# A nanobody against a helical face of an MPN domain protein

The surface this nanobody covered was a helical face of an MPN domain-containing protein from Lentisphaerota, where basic side chains lay beside a hydrophobic patch.

Target: MNHQPWEEMMKLYVKEKSDLGYYASEPSSVFQEFKCLADADQESLWILGTNTKNKVKIKEMINLGGLDSCNVYPRIIFKRLIMTDCSAVIMIHNHPSGIPDPSNDDIRLTSIVKDGAKIFDIRLLDHIIVGENSYFSFREKNLI

Starting nanobody: EVQLVESGGGLVQAGGSLRLSCVASGIILGLHIMAWYRQPPGNERDWVATILDELTFYADSVKGRFTVSRDNAKNTLYLQMNSLEPEDTATYYCWDVQLQIWGQGTLVTVSS

In silico complex, binder last:
């Protein structure tokens, strides 16, 4: 076994790679799907990769652990989206504190992914931070 | 400190070839998404080519004529430019997508 048991539990809670083919259109709907992450005691970063009609093609965890001390891996994100022929992406991560307000690192990450996505003709549709019964959407706040 | 330093630009006749280099320090270049951009005189900076691991991507205007590559042992990104045309005249920049930093640029002038 080459992974930790709690990583597998988080993937089961969010049903990674299951329930694909639905449409990801509203921040509140995405929040409800990922709401269980608010109960985790570790940060995680997830992506939803979609086609041009916002139909979800992939749902995957990109990173588990502290995002504030380590850059997110844009290379991994873009390689995955390209290999699955996605045209758009939604990023989701959780704050174990329960407070969904973005950090400066979260804002910088969003900027890096937004700018990098232009190179590959991929749209960053939103970045949603999941907290205790609440979320922060970069799109709703006109930050993307 | 991370630095990207381009070289290899110059004056070349139409139909000729040049190879540009971008030497990186402070990073392991092979672990980054690297791109080439160019800025023609009086114009905005345009995307030219990108390398991500073994994958390469090109603007339509340079497909078949330009090749992006890297040498990990030398921590160097390359742009091989063949069949150069006067419209390829520009300052060429390398760009680290993850760090969002530019090199200083190297000027390529293609004469007719």
């Amino acid at each position: 076994m080459n992974h930790q048991p709690w990583e597998e539990m988080m993937k089961l809670y969010v049903k990674e790679k299951s329930d694909l083919g639905y449409y990801a259109s509203e921040p509140s709907s995405v929040f409800q799907e990922f709401k269980c992450l608010a109960d985790a005691d570790q940060e995680s970063l997830w992506i939803l990769g979609t086609n041009t009609k916002n139909k979800v093609k992939i749902k995957e965890m990109i990173n588990l652990g502290g995002l504030d001390s380590c850059n997110v891996y844009p290379r991994i994100i873009f390689k995955r989206l390209i290999m699955t022929d996605c045209s758009a992406v939604i990023m989701i991560h959780n704050h174990p504190s329960g407070i969904p307000d973005p950090s400066n690192d979260d804002i910088r990450l969003t900027s890096i992914v937004k700018d990098g996505a232009k190179i590959f003709d991929i749209r960053l549709l939103d970045h949603i931070i999941v907290g205790e019964n609440s979320y922060f959407s970069f799109r709703e706040k006109n930050l993307i | 400190e991370v630095q990207l330093v381009e070289s290899g630009g110059g004056l070349v006749q139409a139909g000729g070839s040049l190879r540009l280099s971008c030497v990186a320090s402070g990073i392991i270049l092979g672990l980054h998404i690297m791109a080439w951009y160019r800025q023609p005189p009086g114009n905005e900076r345009d995307w030219v080519a990108t390398i991500l691991d073994e994958l390469t991507f090109y603007a339509d205007s340079v497909k078949g004529r330009f090749t992006v590559s890297r040498d990990n042992a030398k921590n160097t990104l390359y742009l091989q430019m063949n069949s150069l045309e006067p419209e390829d005249t520009a300052t060429y920049y390398c760009w680290d997508v993850q760090l969002q930093i530019w090199g200083q640029g190297t000027l390529v002038t293609v004469s007719s």

Residues are numbered sequentially along each chain, not by an antibody scheme. All structures were computed, and each effect came from comparing predicted interfaces rather than from measurement. Each round mutated the template, the best nanobody up to that point.

## CDR1 and CDR2 around the basic patch

Round 1 made E54W in CDR2, where the glutamate formed a salt bridge with the target's K79. Binding was expected to fall sharply relative to the template. The variant could not be placed reliably, perhaps because a bulky, neutral indole suited this spot beside a lysine poorly.

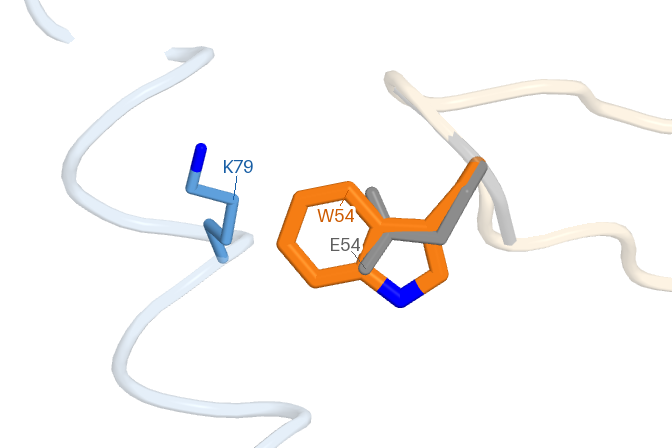
E54W near the target's K79, with the old side chain gray, the new one orange and target residues blue. Here and below, any dashes link polar atoms that lie close in one sampled model; the text counts only contacts that most of the models share.

Round 2 combined I33P, D53N and E54M. In CDR1, I33 lay against the target's R75 and F120; D53 paired with the target's R75 and K79, and E54 with K79. The set appeared very detrimental to predicted binding. No convincing complex emerged, and either the lost charges or proline's backbone constraint could have been responsible.

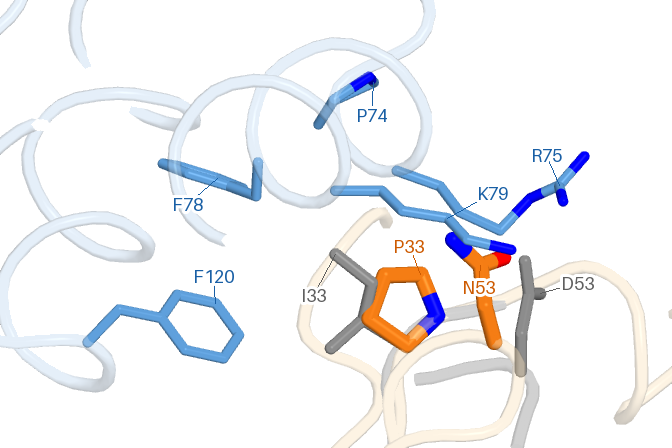
D53N and I33P overlaid on the earlier pose, near the target's R75, K79 and F120.

Round 3 made I28T, at a CDR1 position without lasting target contact. It seemed to help predicted binding and became the template. The threonine also stayed clear of the target, so contacts did not explain the gain.

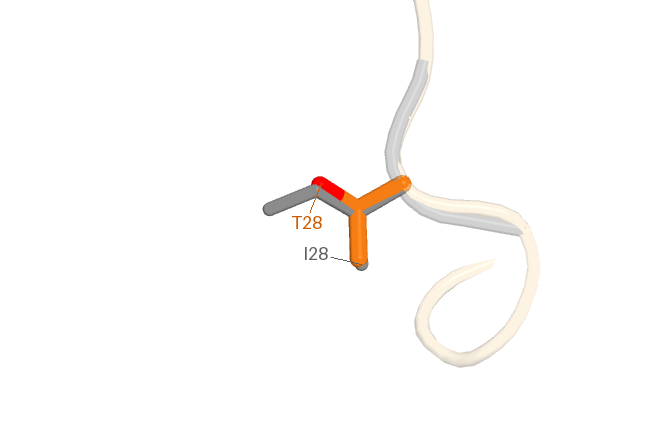
I28T with the old binder overlaid on the new pose and no target residue close enough to draw.

Round 4 combined I33P, E54L and L55F. On the target, I33 met R75, F78 and F120, E54 paired with K79, and L55 grazed I82 and M83. The mutant looked like a large step backward in the prediction. Its placement was uncertain; proline was again a suspect, but was never tested alone.

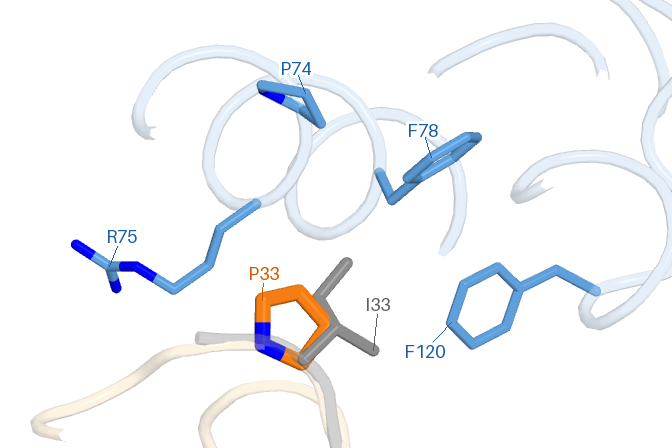
I33P overlaid on the earlier pose, near the target's R75, F78 and F120.

Round 5 made G30S in CDR1, where glycine only brushed the target's R75. Binding was expected to stay about level, and the template was kept. Serine made no persistent contact, suggesting a peripheral position.

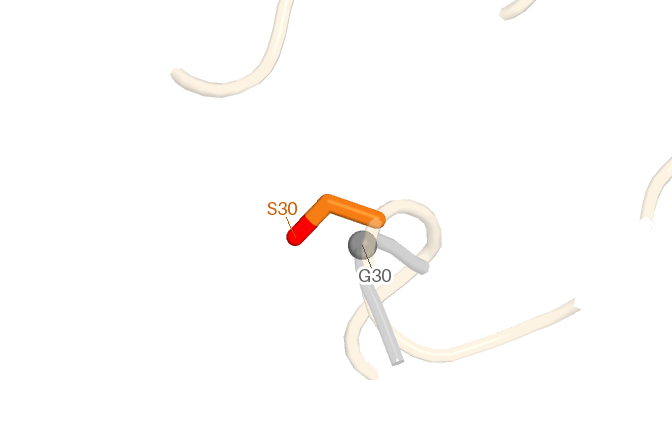
G30S, with no target residue close enough to draw.

## The hydrophobic patch and its charged edge

Round 6 combined I33F, L52V and V97S. On the target, I33 touched R75, F78 and F120, CDR2's L52 touched F78, K79 and F120, and CDR3's V97 touched I119. Together they appeared highly damaging to modelled binding. No dependable structure resulted; enlarging one hydrophobic residue, shortening another and making a third polar may have spoiled the fit.

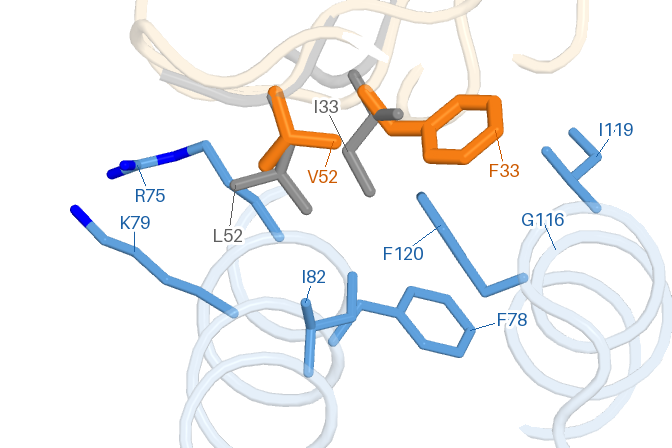
I33F and L52V overlaid on the earlier pose, near the target's F78, K79 and F120.

Round 7 made F57V in CDR2, whose ring rested against the target's I82 and F120. It seemed to hurt predicted binding badly. The complex was poorly defined, suggesting that this particular template relied on the ring's hydrophobic coverage.

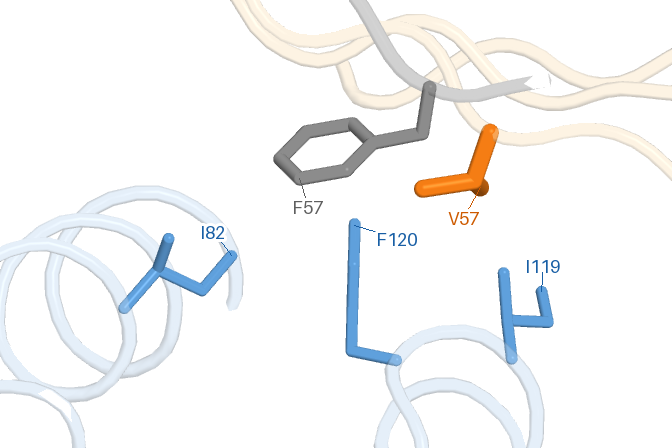
F57V near the target's I82, I119 and F120.

Round 8 combined D53E, E54D and L55I. D53 bridged the target's R75 and K79, E54 paired with K79, and L55 skimmed the target's I82 and M83. As modelled, the mutant looked like a step backward. E53 preserved the salt bridges, while D54 and I55 had no lasting contact. The shorter acid at 54 may have fallen short of the lysine, though its effect was not isolated.

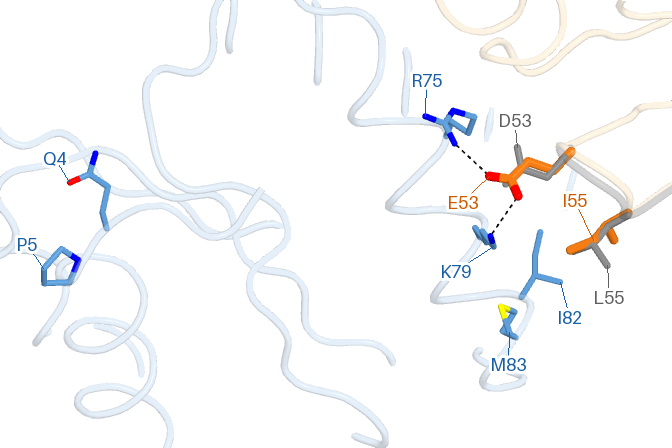
D53E and L55I near the target's R75, K79, I82 and M83.

Round 9 made D53M, replacing the acid that paired with the target's R75 and K79. Binding was expected to drop steeply. No reliable arrangement was found, probably because methionine offered those positive charges no partner.

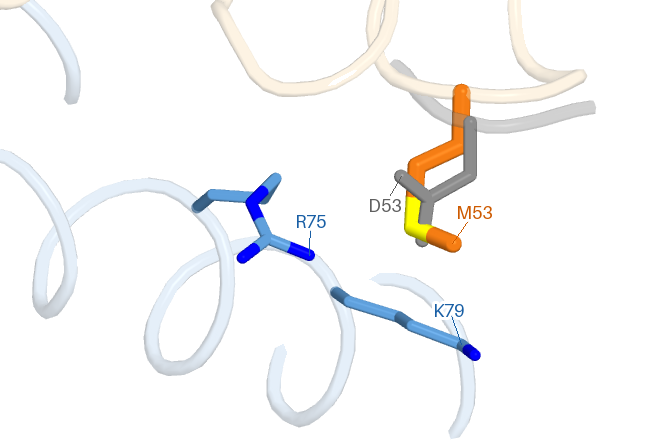
D53M near the target's R75 and K79.

## The loops along the target's R75 helix

Round 10 made Q98V in CDR3. The glutamine hydrogen-bonded to the backbone of the target's N71 and lay against N71, P74 and R75. The mutation appeared strongly detrimental to predicted binding. The binder's position became uncertain, plausibly because valine had neither the reach nor the amide.

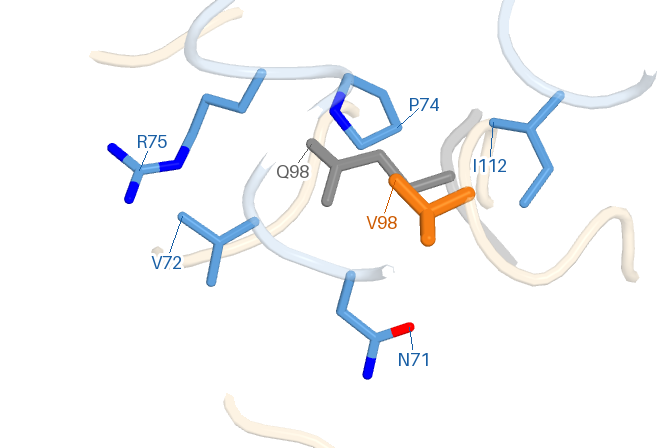
Q98V near the target's N71, P74 and R75.

Round 11 made L31F in CDR1, where the backbone hydrogen-bonded to the target's R75. It seemed not to matter for predicted binding and was not adopted. That bond survived, as might be expected of a main-chain contact, and the binder's Q100 gained a hydrogen bond to the target's S111 without evident benefit.

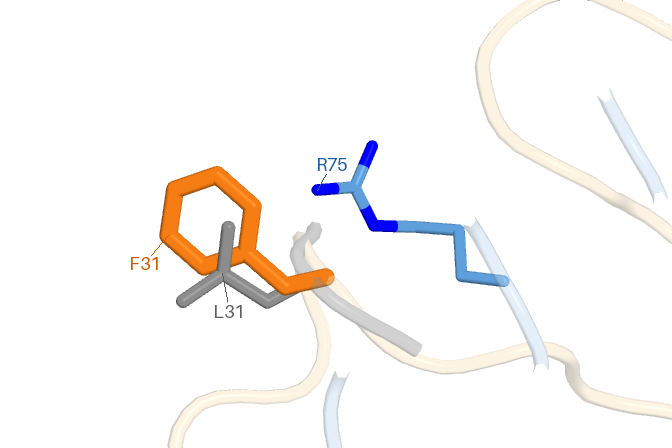
L31F near the target's R75.

Round 12 made L52Y, replacing a leucine nestled among the target's F78, K79 and F120. The mutant looked like a major setback computationally. It had no trustworthy placement; a rigid ring with a hydroxyl was probably too large for this niche.

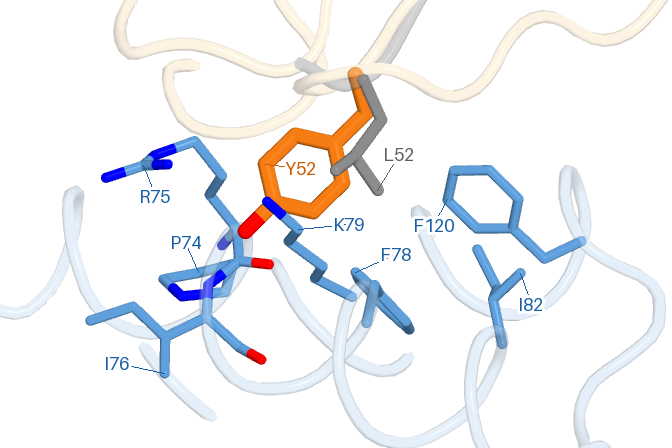
L52Y overlaid on the earlier pose, near the target's F78, K79 and F120.

Round 13 made F57I, removing the ring that met the target's I82 and F120. Binding was expected to decrease. Isoleucine touched the target's I119 and F120 instead, and the binder's E54 lost its salt bridge with K79, hinting that CDR2 had shifted.

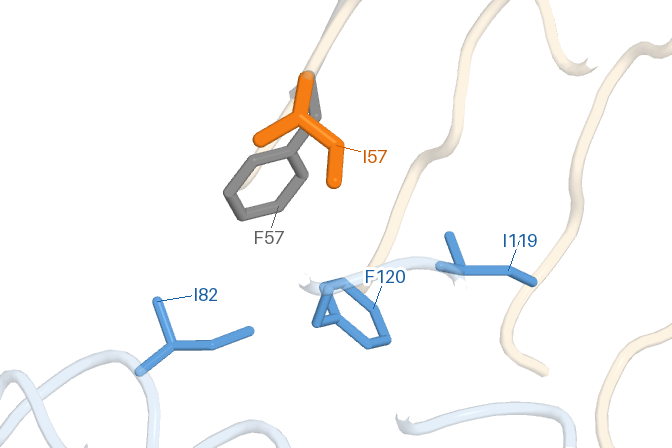
F57I near the target's I82, I119 and F120.

Round 14 made D53L, at the aspartate bridging the target's R75 and K79. It appeared severely detrimental to modelled binding. No credible complex formed. Leucine roughly resembles aspartate in shape, so this pointed, like methionine, to the missing charge.

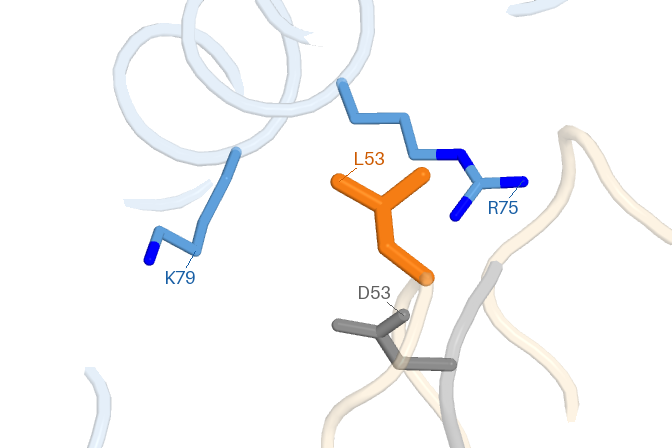
D53L near the target's R75 and K79.

Round 15 made Q98I, replacing the glutamine that reached the target's N71 backbone across P74 and R75. It seemed to hurt predicted binding greatly. The pose was again unresolved, suggesting that a branched hydrocarbon could not substitute for a long, hydrogen-bonding side chain.

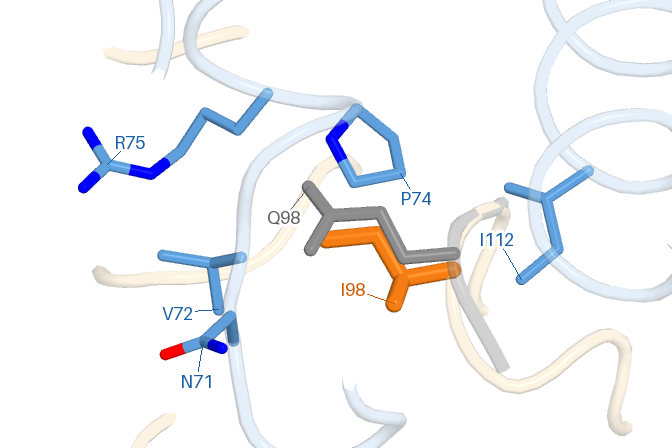
Q98I near the target's N71, P74 and R75.

## CDR3 and CDR2 across the two helices

Round 16 combined G30S, L55I and V97L. On the target, G30 brushed R75, L55 grazed I82 and M83, and V97 rested on I119. The mutant looked like a large predicted improvement and became the template.

S30 and I55 touched the target's R75 and I82 only lightly, while L97 lay against its I112, D115 and G116. Leucine may have filled space over that glycine, although no variant isolated its contribution. The binder's E54 lost its salt bridge, so that pairing seemed dispensable here.

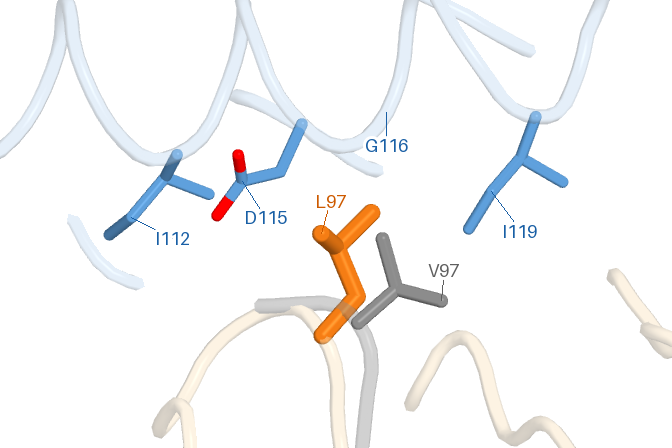
V97L near the target's I112, D115, G116 and I119.

Round 17 made F57V on this template, where the ring still met the target's I82 and F120. Binding was expected to increase, and the mutation was carried forward. V57 kept contact with F120, while the binder's I55 settled against I82 and its L52 reached the target's R75. Unlike in round 7, the neighbours may have been able to compensate for the smaller side chain.

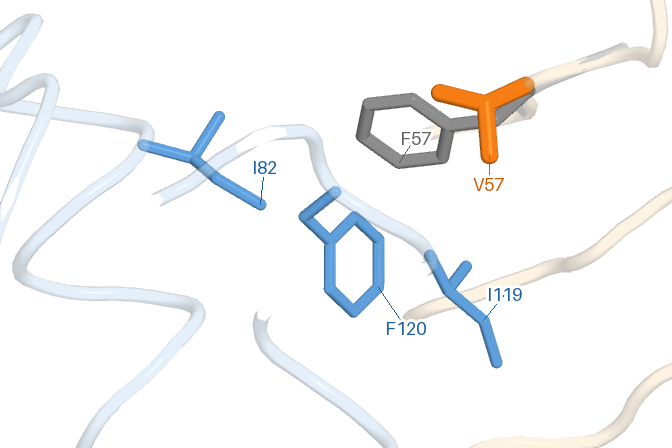
F57V near the target's I82, I119 and F120.

Round 18 combined L52F, E54I and Q100V. On the target, L52 contacted R75, F78, K79 and F120, E54 skimmed K79, and CDR3's Q100 lay against I112 and hydrogen-bonded to D115. The set appeared very harmful to predicted binding. It gave no dependable pose; crowding at 52 and the lost amide at 100 were both possible causes.

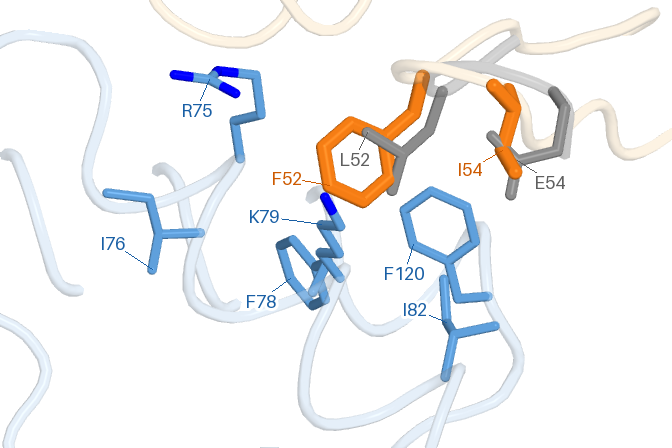
L52F and E54I near the target's R75, F78, K79 and F120.

## The interface as a whole

The best design came from round 17 and carried I28T, G30S, L55I, F57V and V97L. Its interface was modelled confidently, and its predicted binding was far better than the starting nanobody's.

Final nanobody: EVQLVESGGGLVQAGGSLRLSCVASGITLSLHIMAWYRQPPGNERDWVATILDEITVYADSVKGRFTVSRDNAKNTLYLQMNSLEPEDTATYYCWDLQLQIWGQGTLVTVSS

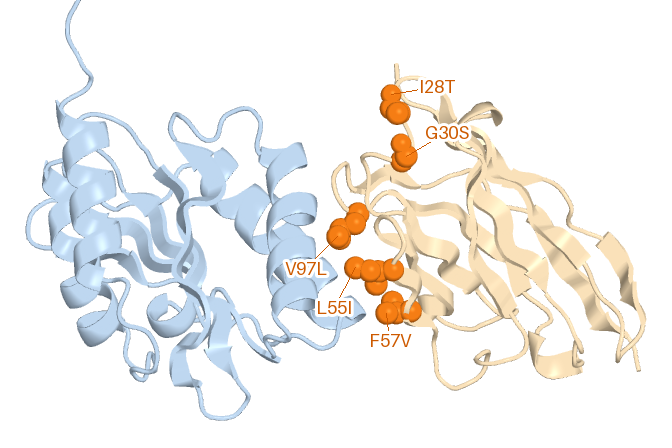
The final complex, with the target pale blue, the binder pale orange and side chains that differ from the start as orange spheres.

The predictions favored an acid at binder position 53, facing the target's R75 and K79, and glutamine at 98, reaching the target's N71 backbone. They favored medium-sized aliphatic residues, I33 and L52, around the target's F120, with the binder's W47 and T50 covering I119. On that same helix, the best design placed L97 over the target's G116 and Q100 beside D115, though neither position was tested alone. Valine at 57 was favored only once S30, I55 and L97 were present.

The predictions argued against hydrophobic replacements at 53 or 98, aromatic rings at 52 and tryptophan at 54. Proline or phenylalanine at 33 was also suspect, though only from combined mutations.